Side-chain edits in a minibinder against an Hsp90 activator homologue

The surface this binder covers is a patch of helices, strands and loops that mixes aromatic and aliphatic side chains with polar and acidic ones. It belongs to the Activator of Hsp90 ATPase homologue 1/2-like C-terminal domain-containing protein from Ktedonobacteria. All structures and outcomes here are a structural model's predictions, plausible but unconfirmed by experiment.

Target sequence: MDKIADKIEREISIQAPIATVWEVITKPEYISQWFGSQVEIDVRQGGKGRLVWGENVEASLEIVAVEKPYRFSFLWVAPDEETRATHQQTLVEFKLIENNDETKVCLTESGFEKLEITAEQKATLIVNHTSGWGEFLSNLQRCAQNISTKA

Starting minibinder, 73 residues: SINLDPEELKEGSWENQQILLSALKRLIRAGEPIDSPEFQKALEAAIVFVKHNQDKRDDYSYLFNLVEKILAQ

Computed backbone of the complex, before any changes:
Amino acid sequence: MDKIADKIEREISIQAPIATVWEVITKPEYISQWFGSQVEIDVRQGGKGRLVWGENVEASLEIVAVEKPYRFSFLWVAPDEETRATHQQTLVEFKLIENNDETKVCLTESGFEKLEITAEQKATLIVNHTSGWGEFLSNLQRCAQNISTKA
Amino acid sequence: SINLDPEELKEGSWENQQILLSALKRLIRAGEPIDSPEFQKALEAAIVFVKHNQDKRDDYSYLFNLVEKILAQ
Repeated sequence: MDKIADKIEREISIQAPIATVWEVITKPEYISQWFGSQVEIDVRQGGKGRLVWGENVEASLEIVAVEKPYRFSFLWVAPDEETRATHQQTLVEFKLIENNDETKVCLTESGFEKLEITAEQKATLIVNHTSGWGEFLSNLQRCAQNISTKA
Repeated sequence: SINLDPEELKEGSWENQQILLSALKRLIRAGEPIDSPEFQKALEAAIVFVKHNQDKRDDYSYLFNLVEKILAQ
């Protein structure tokens, strides 16, 4: 039986110092720019967060790790109808690595195999989240690089 | 449901897709008839999005596929 690929992995390079990228990823005023949402978040281990995009689209976060400037992770109930009503969570993790004058950002989302949804719903969810992370990471890169060039 | 202005939601973005998906999927879950005013309002906004963003079909494939499935009925 083939192993199910139930994990999203994305990697980008940002031409900005790791400290700048860390601030962009973790500070509410920057999160609102790259996620495109209203943000309430207590960025510390065990802290809670809430993201609100347009009407009836929202997510809740439970902060798991804050290891400045290398690792930020949270469990979240994404806004998808398939998981929202039952408060089912996946794990999102940002890992930052210095590479010369750049910062490599490794994004993963995992735990889809534990969701109590159909296989078809899970496959659709993974495709949708993969596309969304592409858009958010592009925004994050732009945000961090704009701050770095003005400094 | 109430504030589904097609012109405000037509630009391709994850946010606009999610607003439209949420509206359509809530109506489907509630068993709302496809020909009801509420369903048609959400469907109209979603159709405008799909027509406006055809060059980005892969980025928004969930909404594209859902709209096509509804229209095939």

Each mutant is made from, and compared with, the parent sequence, meaning the best design so far. Edits are always in the binder, and target residues are identified as such.

What happens with Ile19 to Tyr and Tyr60 to Lys? Ile19, in the binder's second helix, grazes target Val57, while the loop residue Tyr60 hydrogen-bonds to target Glu135. The mutant underperforms in silico and is dropped. It has no reliable modelled placement, so crowding at position 19 and loss of the tyrosine's hydrogen bond are only possible explanations.

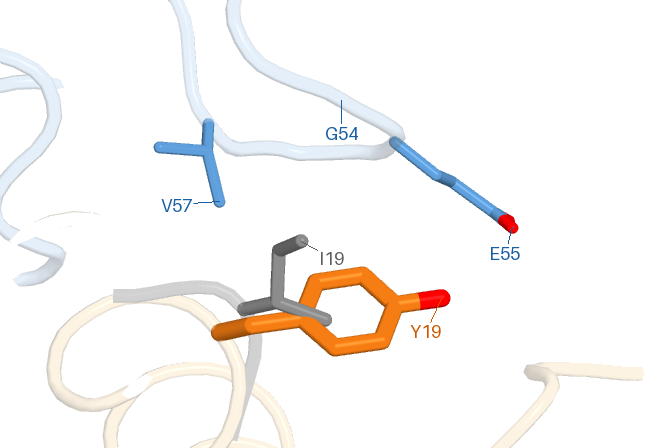
Ile19 to Tyr beside target Gly54, Glu55 and Val57, with the old side chain gray, the new one orange and target residues blue. Each close-up shows one of several predicted models, with close polar atoms joined by dashes; only those that persist from model to model count as bonds in the text.

How does Ile19 to Thr fare alongside Asp59 to Leu? Ile19 lightly contacts target Val57, and Asp59, in a loop, makes a backbone hydrogen bond to target Ser131. Predicted binding is weaker, and the binder's position becomes uncertain. Threonine suits helices poorly and leucine may unsettle a polar loop, but their effects cannot be separated.

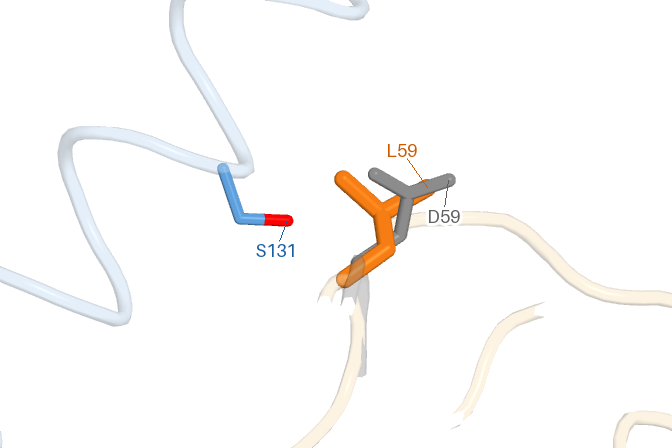
Asp59 to Leu, with target Ser131.

What follows from Trp14 to Phe with Asp59 to Lys? Trp14, in the second helix, rests against target Trp53, Pro79, Gly132 and Phe136. Its backbone bonds to target Glu135, as that of Asp59 does to target Ser131. The result is a large predicted loss, with no dependable bound arrangement. A smaller ring may fill this hydrophobic site less well, though the lysine could contribute.

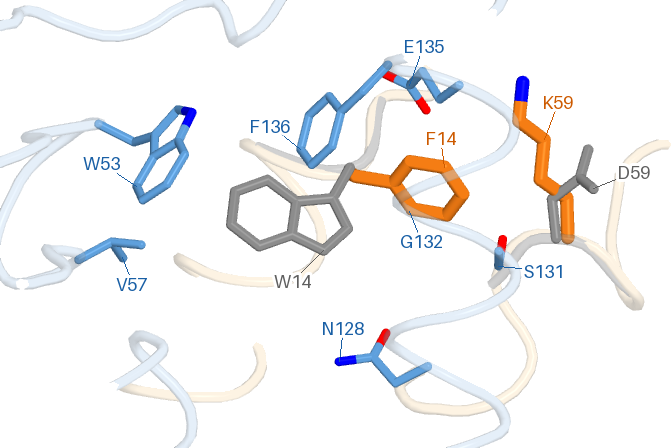
Trp14 to Phe and Asp59 to Lys laid onto the parent's pose, near target Trp53, Ser131 and Phe136.

What does Gln18 to Met do? This second-helix glutamine lies against target Val57 and hydrogen-bonds to target Asn128. The edit brings a predicted gain and enters the parent sequence. Methionine gives up the hydrogen bond but reaches target Pro79 and Asp80 as well as Val57, suggesting that a flexible nonpolar chain suits this spot better than an amide. Binder Arg26 also gains a bond to the backbone of target Asn56, and binder Tyr62 settles against target Glu82.

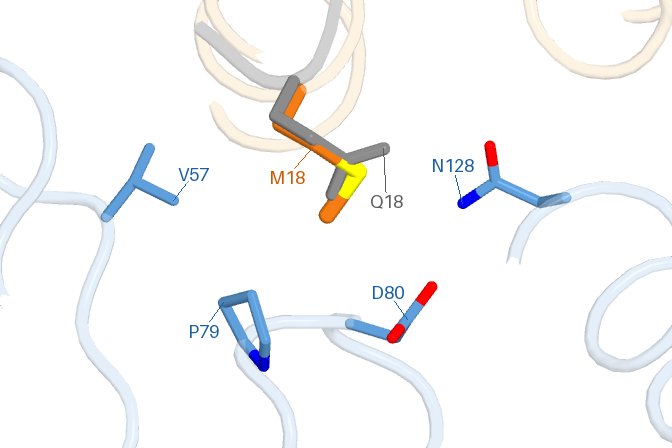
Gln18 to Met among target Val57, Pro79, Asp80 and Asn128.

What if Trp14 to Phe comes with Ser22 to Phe? Trp14 sits by target Trp53 and Phe136, and Ser22, further along the helix, hydrogen-bonds to target Glu81. The pair is predicted to be very damaging, and no trustworthy complex emerges. Shrinking the tryptophan is again a suspect, as is replacing a small hydrogen-bond donor with a bulky ring.

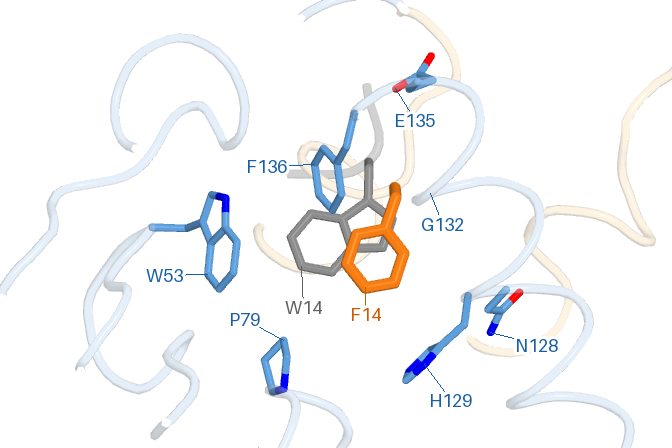
Trp14 to Phe, with target Trp53, Pro79, Gly132 and Phe136.

How do Trp14 to Gly and Ser61 to Val compare with the parent sequence? Trp14 contacts the hydrophobic cluster around target Trp53, while Ser61, in the fourth helix, just brushes target Val127. Predicted binding is much weaker, and the binder cannot be placed with confidence. Glycine removes the whole side chain and tends to loosen helices, making it the likelier, though unproven, cause.

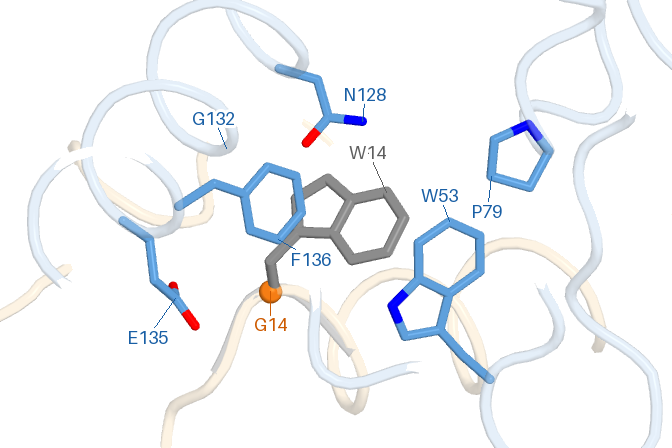
Trp14 to Gly laid onto the parent's pose, near target Trp53, Pro79 and Phe136.

What is the effect of Arg26 to Tyr? This second-helix arginine lies against target Asn56 and Glu81, bonding to the former's backbone and forming a salt bridge with the latter, though the like-charged target Arg84 is close. The outcome is a predicted loss. Tyrosine finds no lasting contact, so arginine's reach and charge probably outweigh any repulsion.

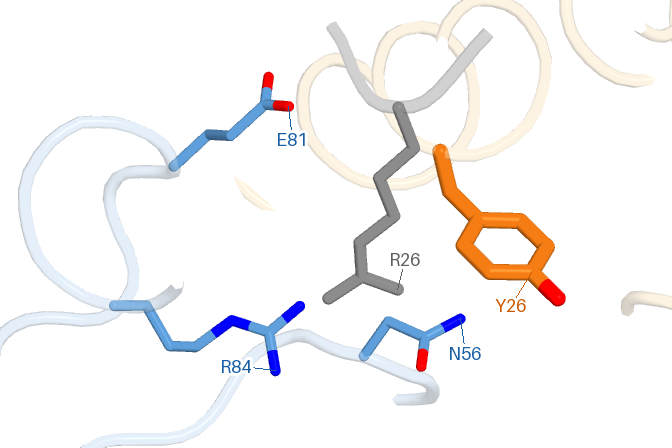
Arg26 to Tyr beside target Asn56, Glu81 and Arg84.

And Tyr62 to Phe? From the fourth helix, Tyr62 leans on target Glu82 and Thr124 and hydrogen-bonds to that glutamate. This mutant underperforms in silico. The new ring touches target Thr124 and Asn128 but no longer engages Glu82, which points to the missing hydroxyl as the cause.

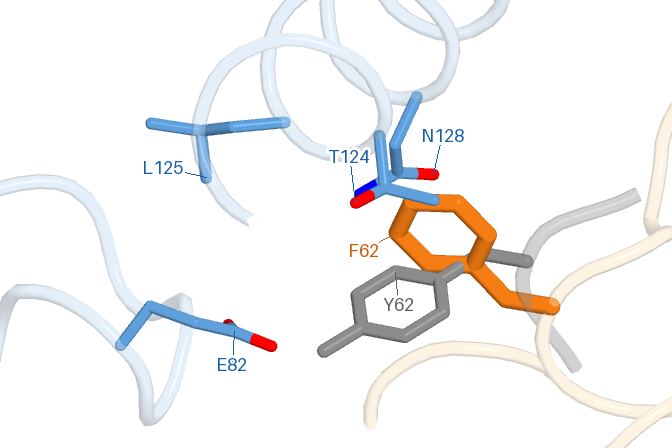
Tyr62 to Phe, with target Glu82, Thr124, Leu125 and Asn128.

What comes of Asn3 to Leu with Ser13 to Lys? These loop residues only skim target Glu55 and Glu135, respectively. The pair is predicted to be tolerated, without benefit, and is not kept. Both new side chains remain peripheral, which may explain the tie. Elsewhere, binder Ser22 replaces binder Arg26 in bonding to the backbone of target Asn56.

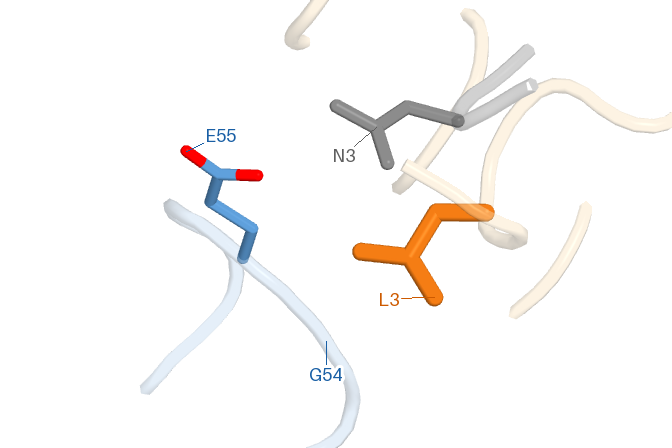
Asn3 to Leu near target Gly54 and Glu55.

Where do Glu15 to Lys and Ile47 to Thr lead? Glu15, in the second helix, contacts target Trp53 and bonds to the backbone of target Gly54. Ile47, in the third, has no stable target contact. The mutant outperforms the parent sequence in silico, and both edits are carried forward. Lys15 still lies against target Trp53, and no added contact explains the gain. A positive charge may suit this acidic surface, but neither edit is tested alone.

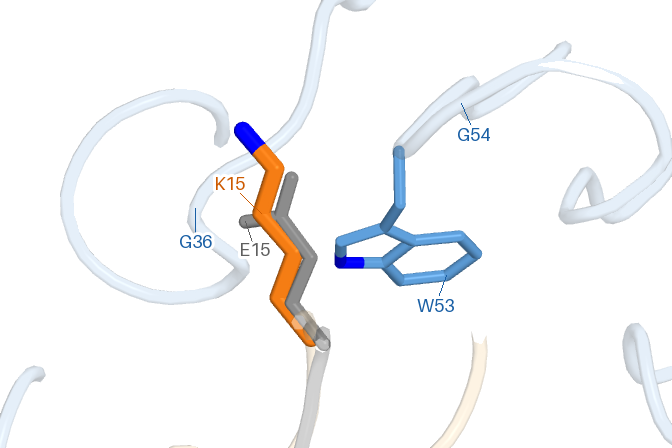
Glu15 to Lys, with target Gly36, Trp53 and Gly54.

How does Ile2 to Val fare? Ile2, in the opening loop, makes glancing contact with target Glu55 and Asn56. Predicted binding is about the same, so isoleucine stays. Valine sits more firmly against target Glu55, but this conservative swap at the rim seems to matter little.

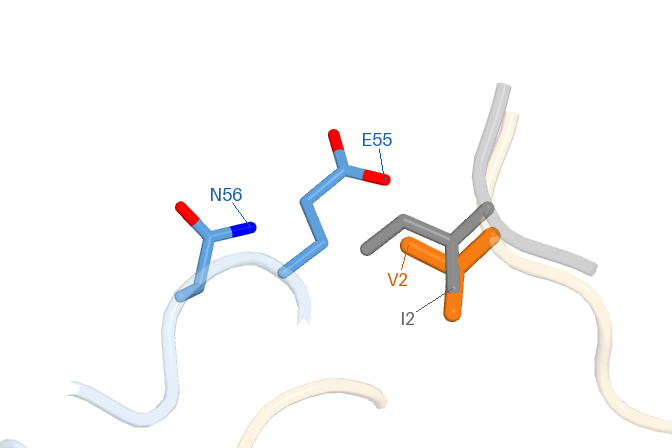
Ile2 to Val beside target Glu55 and Asn56.

What about Ile19 to Val plus Leu21 to Val? In the second helix, Ile19 brushes target Trp53 and Val57, and Leu21 brushes target Asn128. There is no clear predicted gain or loss, and the parent sequence stands. Val19 still grazes target Val57, Val21 loses steady contact, and binder Trp14 gains a hydrogen bond to target Asn128. The trimmed atoms probably contributed little.

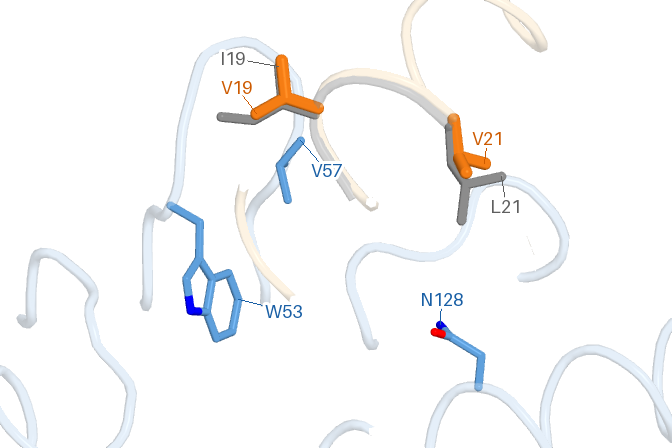
Ile19 to Val and Leu21 to Val, with target Trp53, Val57 and Asn128.

What results from Gln17 to Arg with Met18 to Ile? Gln17 hydrogen-bonds to target Asn128, and its helix neighbor Met18 lies against target Pro79 and Asp80. The predicted loss is large. Arginine retains the bond, whereas isoleucine touches target Val57 in place of methionine's partners. A shorter, branched chain plausibly cannot reach that loop, although arginine's bulk and charge may share the blame.

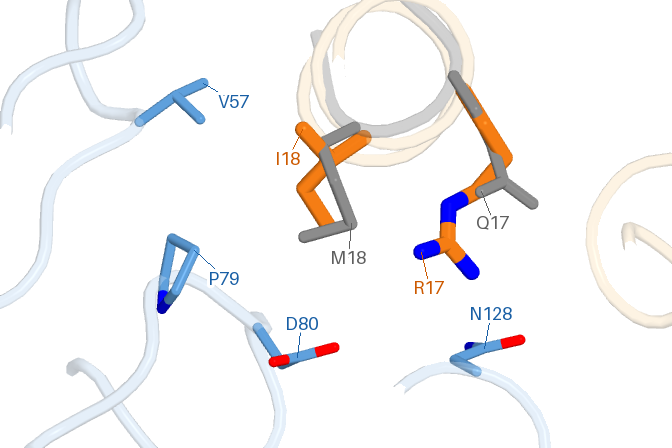
Met18 to Ile and Gln17 to Arg among target Val57, Pro79, Asp80 and Asn128.

What does Trp14 to Val do by itself? The tryptophan spans target Trp53, Pro79, Gly132 and Phe136. The edit is predicted to be damaging. Valine keeps the backbone bond and meets the target helix at Gly132, Glu135 and Phe136, but loses target Trp53 and Pro79. Binder Met18 picks up contact with target Trp53, apparently too little to replace a large ring bridging the site.

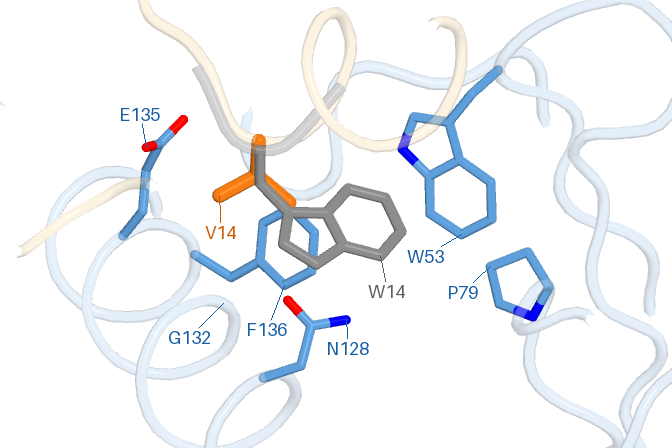
Trp14 to Val, with target Trp53, Pro79, Glu135 and Phe136.

How does Tyr62 to Trp turn out? The tyrosine bonds to target Glu82 and rests on target Thr124. Predicted binding is weaker. Tryptophan keeps the threonine contact but loses the hydrogen bond, as phenylalanine did, strengthening the inference that a well-placed hydroxyl matters more here than ring size.

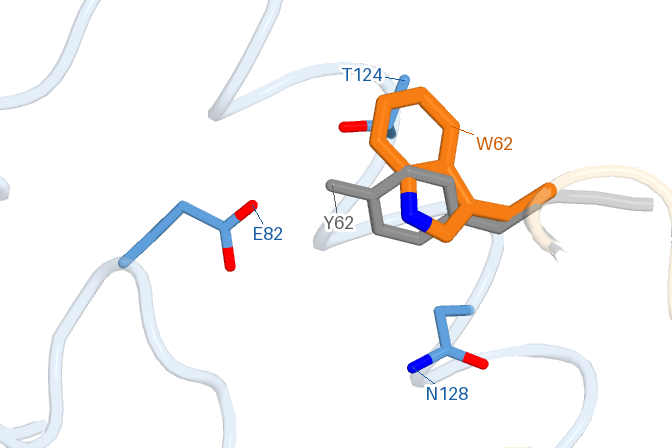
Tyr62 to Trp near target Glu82, Thr124 and Asn128.

What happens with Lys25 to Arg? Lys25, in the second helix, lies along target Glu81 and forms a salt bridge with target Glu82. The mutant performs about equally in silico and is not adopted. Arg25 pairs with both glutamates, but binder Arg26 loses its salt bridge to target Glu81, so the neighbors may simply be competing for a partner.

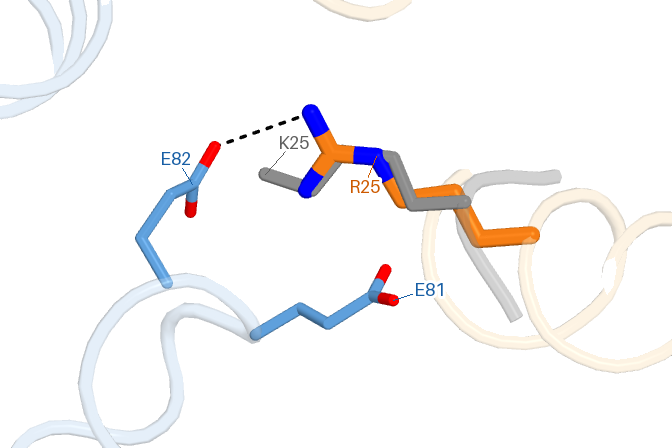
Lys25 to Arg beside target Glu81 and Glu82.

And Glu11 to Asp with Lys25 to Leu? Glu11 is a loop residue without a regular target partner, while Lys25 touches target Glu81 and pairs with target Glu82. The predicted gain is large, and both edits join the parent sequence. Asp11 stays out of contact, and Leu25 remains against target Glu81 without any salt bridge. Binder Met18, Ser22 and Tyr62 add packing with target Val57, Glu81 and Glu82, respectively, while binder Asp59 loses its bond to target Ser131. Leucine favors helices and may allow a snugger fit, but a role for Asp11 cannot be excluded.

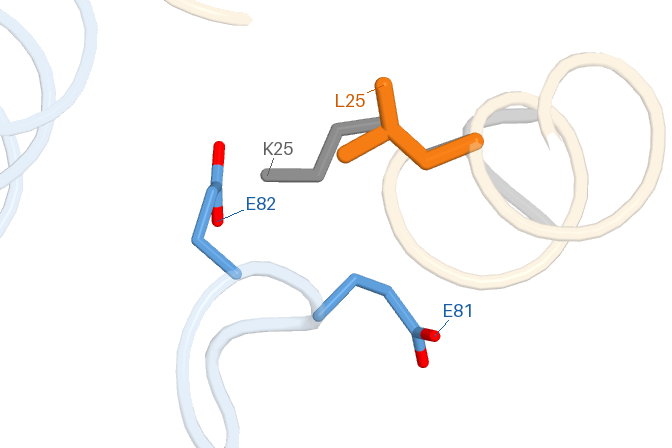
Lys25 to Leu beside target Glu81 and Glu82.

What follows from Ser1 to Tyr with Ile19 to Glu? The terminal serine skims target Glu55, and Ile19 lightly touches target Trp53 and Val57. The mutant underperforms badly in silico. Tyr1 remains marginal, while Glu19 presses against target Val57, and binder Ile2, Ser22 and Tyr62 each lose some packing. Placing a carboxylate against a nonpolar side chain on an acidic surface is the likelier cost, though that edit is not isolated.

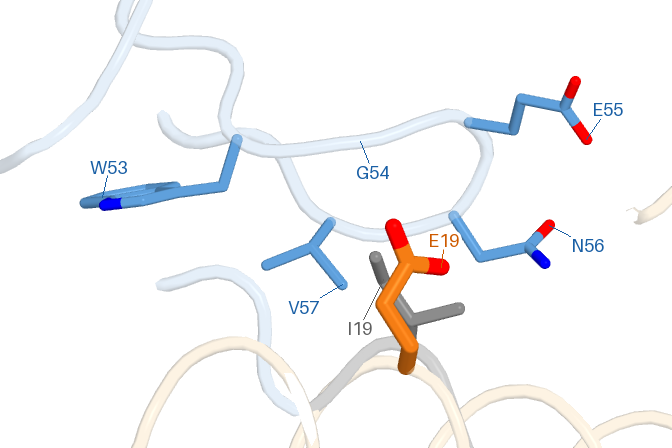
Ile19 to Glu, with the target stretch from Trp53 to Val57.

What is the effect of Ser22 to Pro? This mid-helix serine both touches and hydrogen-bonds to target Glu81. Predicted binding is far weaker. Proline makes no steady contact and the binder shifts, separating its Ile2, Met18 and Leu25 from target Glu55, Val57 and Glu81, respectively. Lacking both a hydroxyl and a backbone amide hydrogen, proline probably distorts the helix as well as removing the bond.

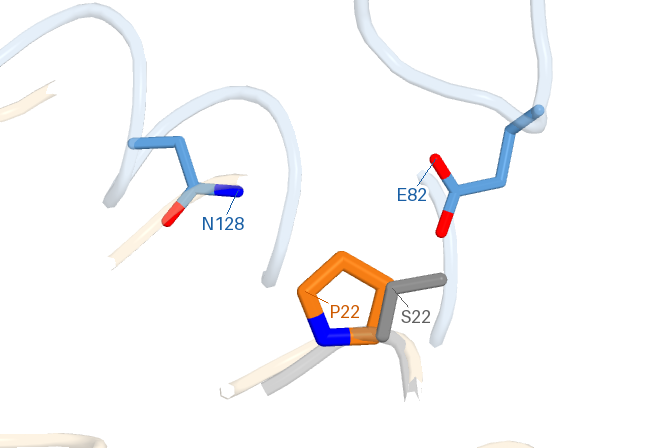
Ser22 to Pro, with the old binder laid onto the new pose, near target Glu82 and Asn128.

The best design overall combines Glu11 to Asp, Glu15 to Lys, Gln18 to Met, Lys25 to Leu and Ile47 to Thr. It far outperforms the starting design in silico, and its interface is confidently modelled.

Final sequence: SINLDPEELKDGSWKNQMILLSALLRLIRAGEPIDSPEFQKALEAATVFVKHNQDKRDDYSYLFNLVEKILAQ

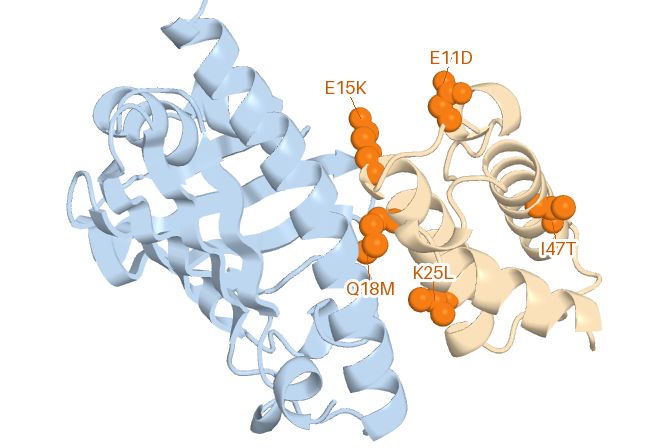
The whole final complex, with the target pale blue, the binder pale orange and side chains that differ from the start as orange spheres.

The predictions favor an interface carried by the binder's second helix. One end presents tryptophan at position 14, spanning target Trp53, Pro79 and Phe136, and a flexible nonpolar methionine at 18, reaching target Val57 and Pro79. Further along, a small serine at 22 and arginine at 26 engage target Glu81. From the fourth helix, tyrosine at 62 offers its hydroxyl to target Glu82. Lysine at 15 and leucine at 25 also belong to the favored design, although each arrives with another edit. Binder Gln17, Arg29 and Tyr60 keep polar links to target Asn128, Glu81 and Glu135, respectively, but their individual worth is untested.

The predictions argue against shrinking position 14, putting proline at 22, trading the arginine at 26 for tyrosine or losing the hydroxyl at 62. Paired edits suggest, less firmly, avoiding a branched residue at 18 and keeping 19 aliphatic. Although the target surface is acidic, adding positive charge does not reliably help, and close packing with well-placed polar bonds appears to serve predicted binding best.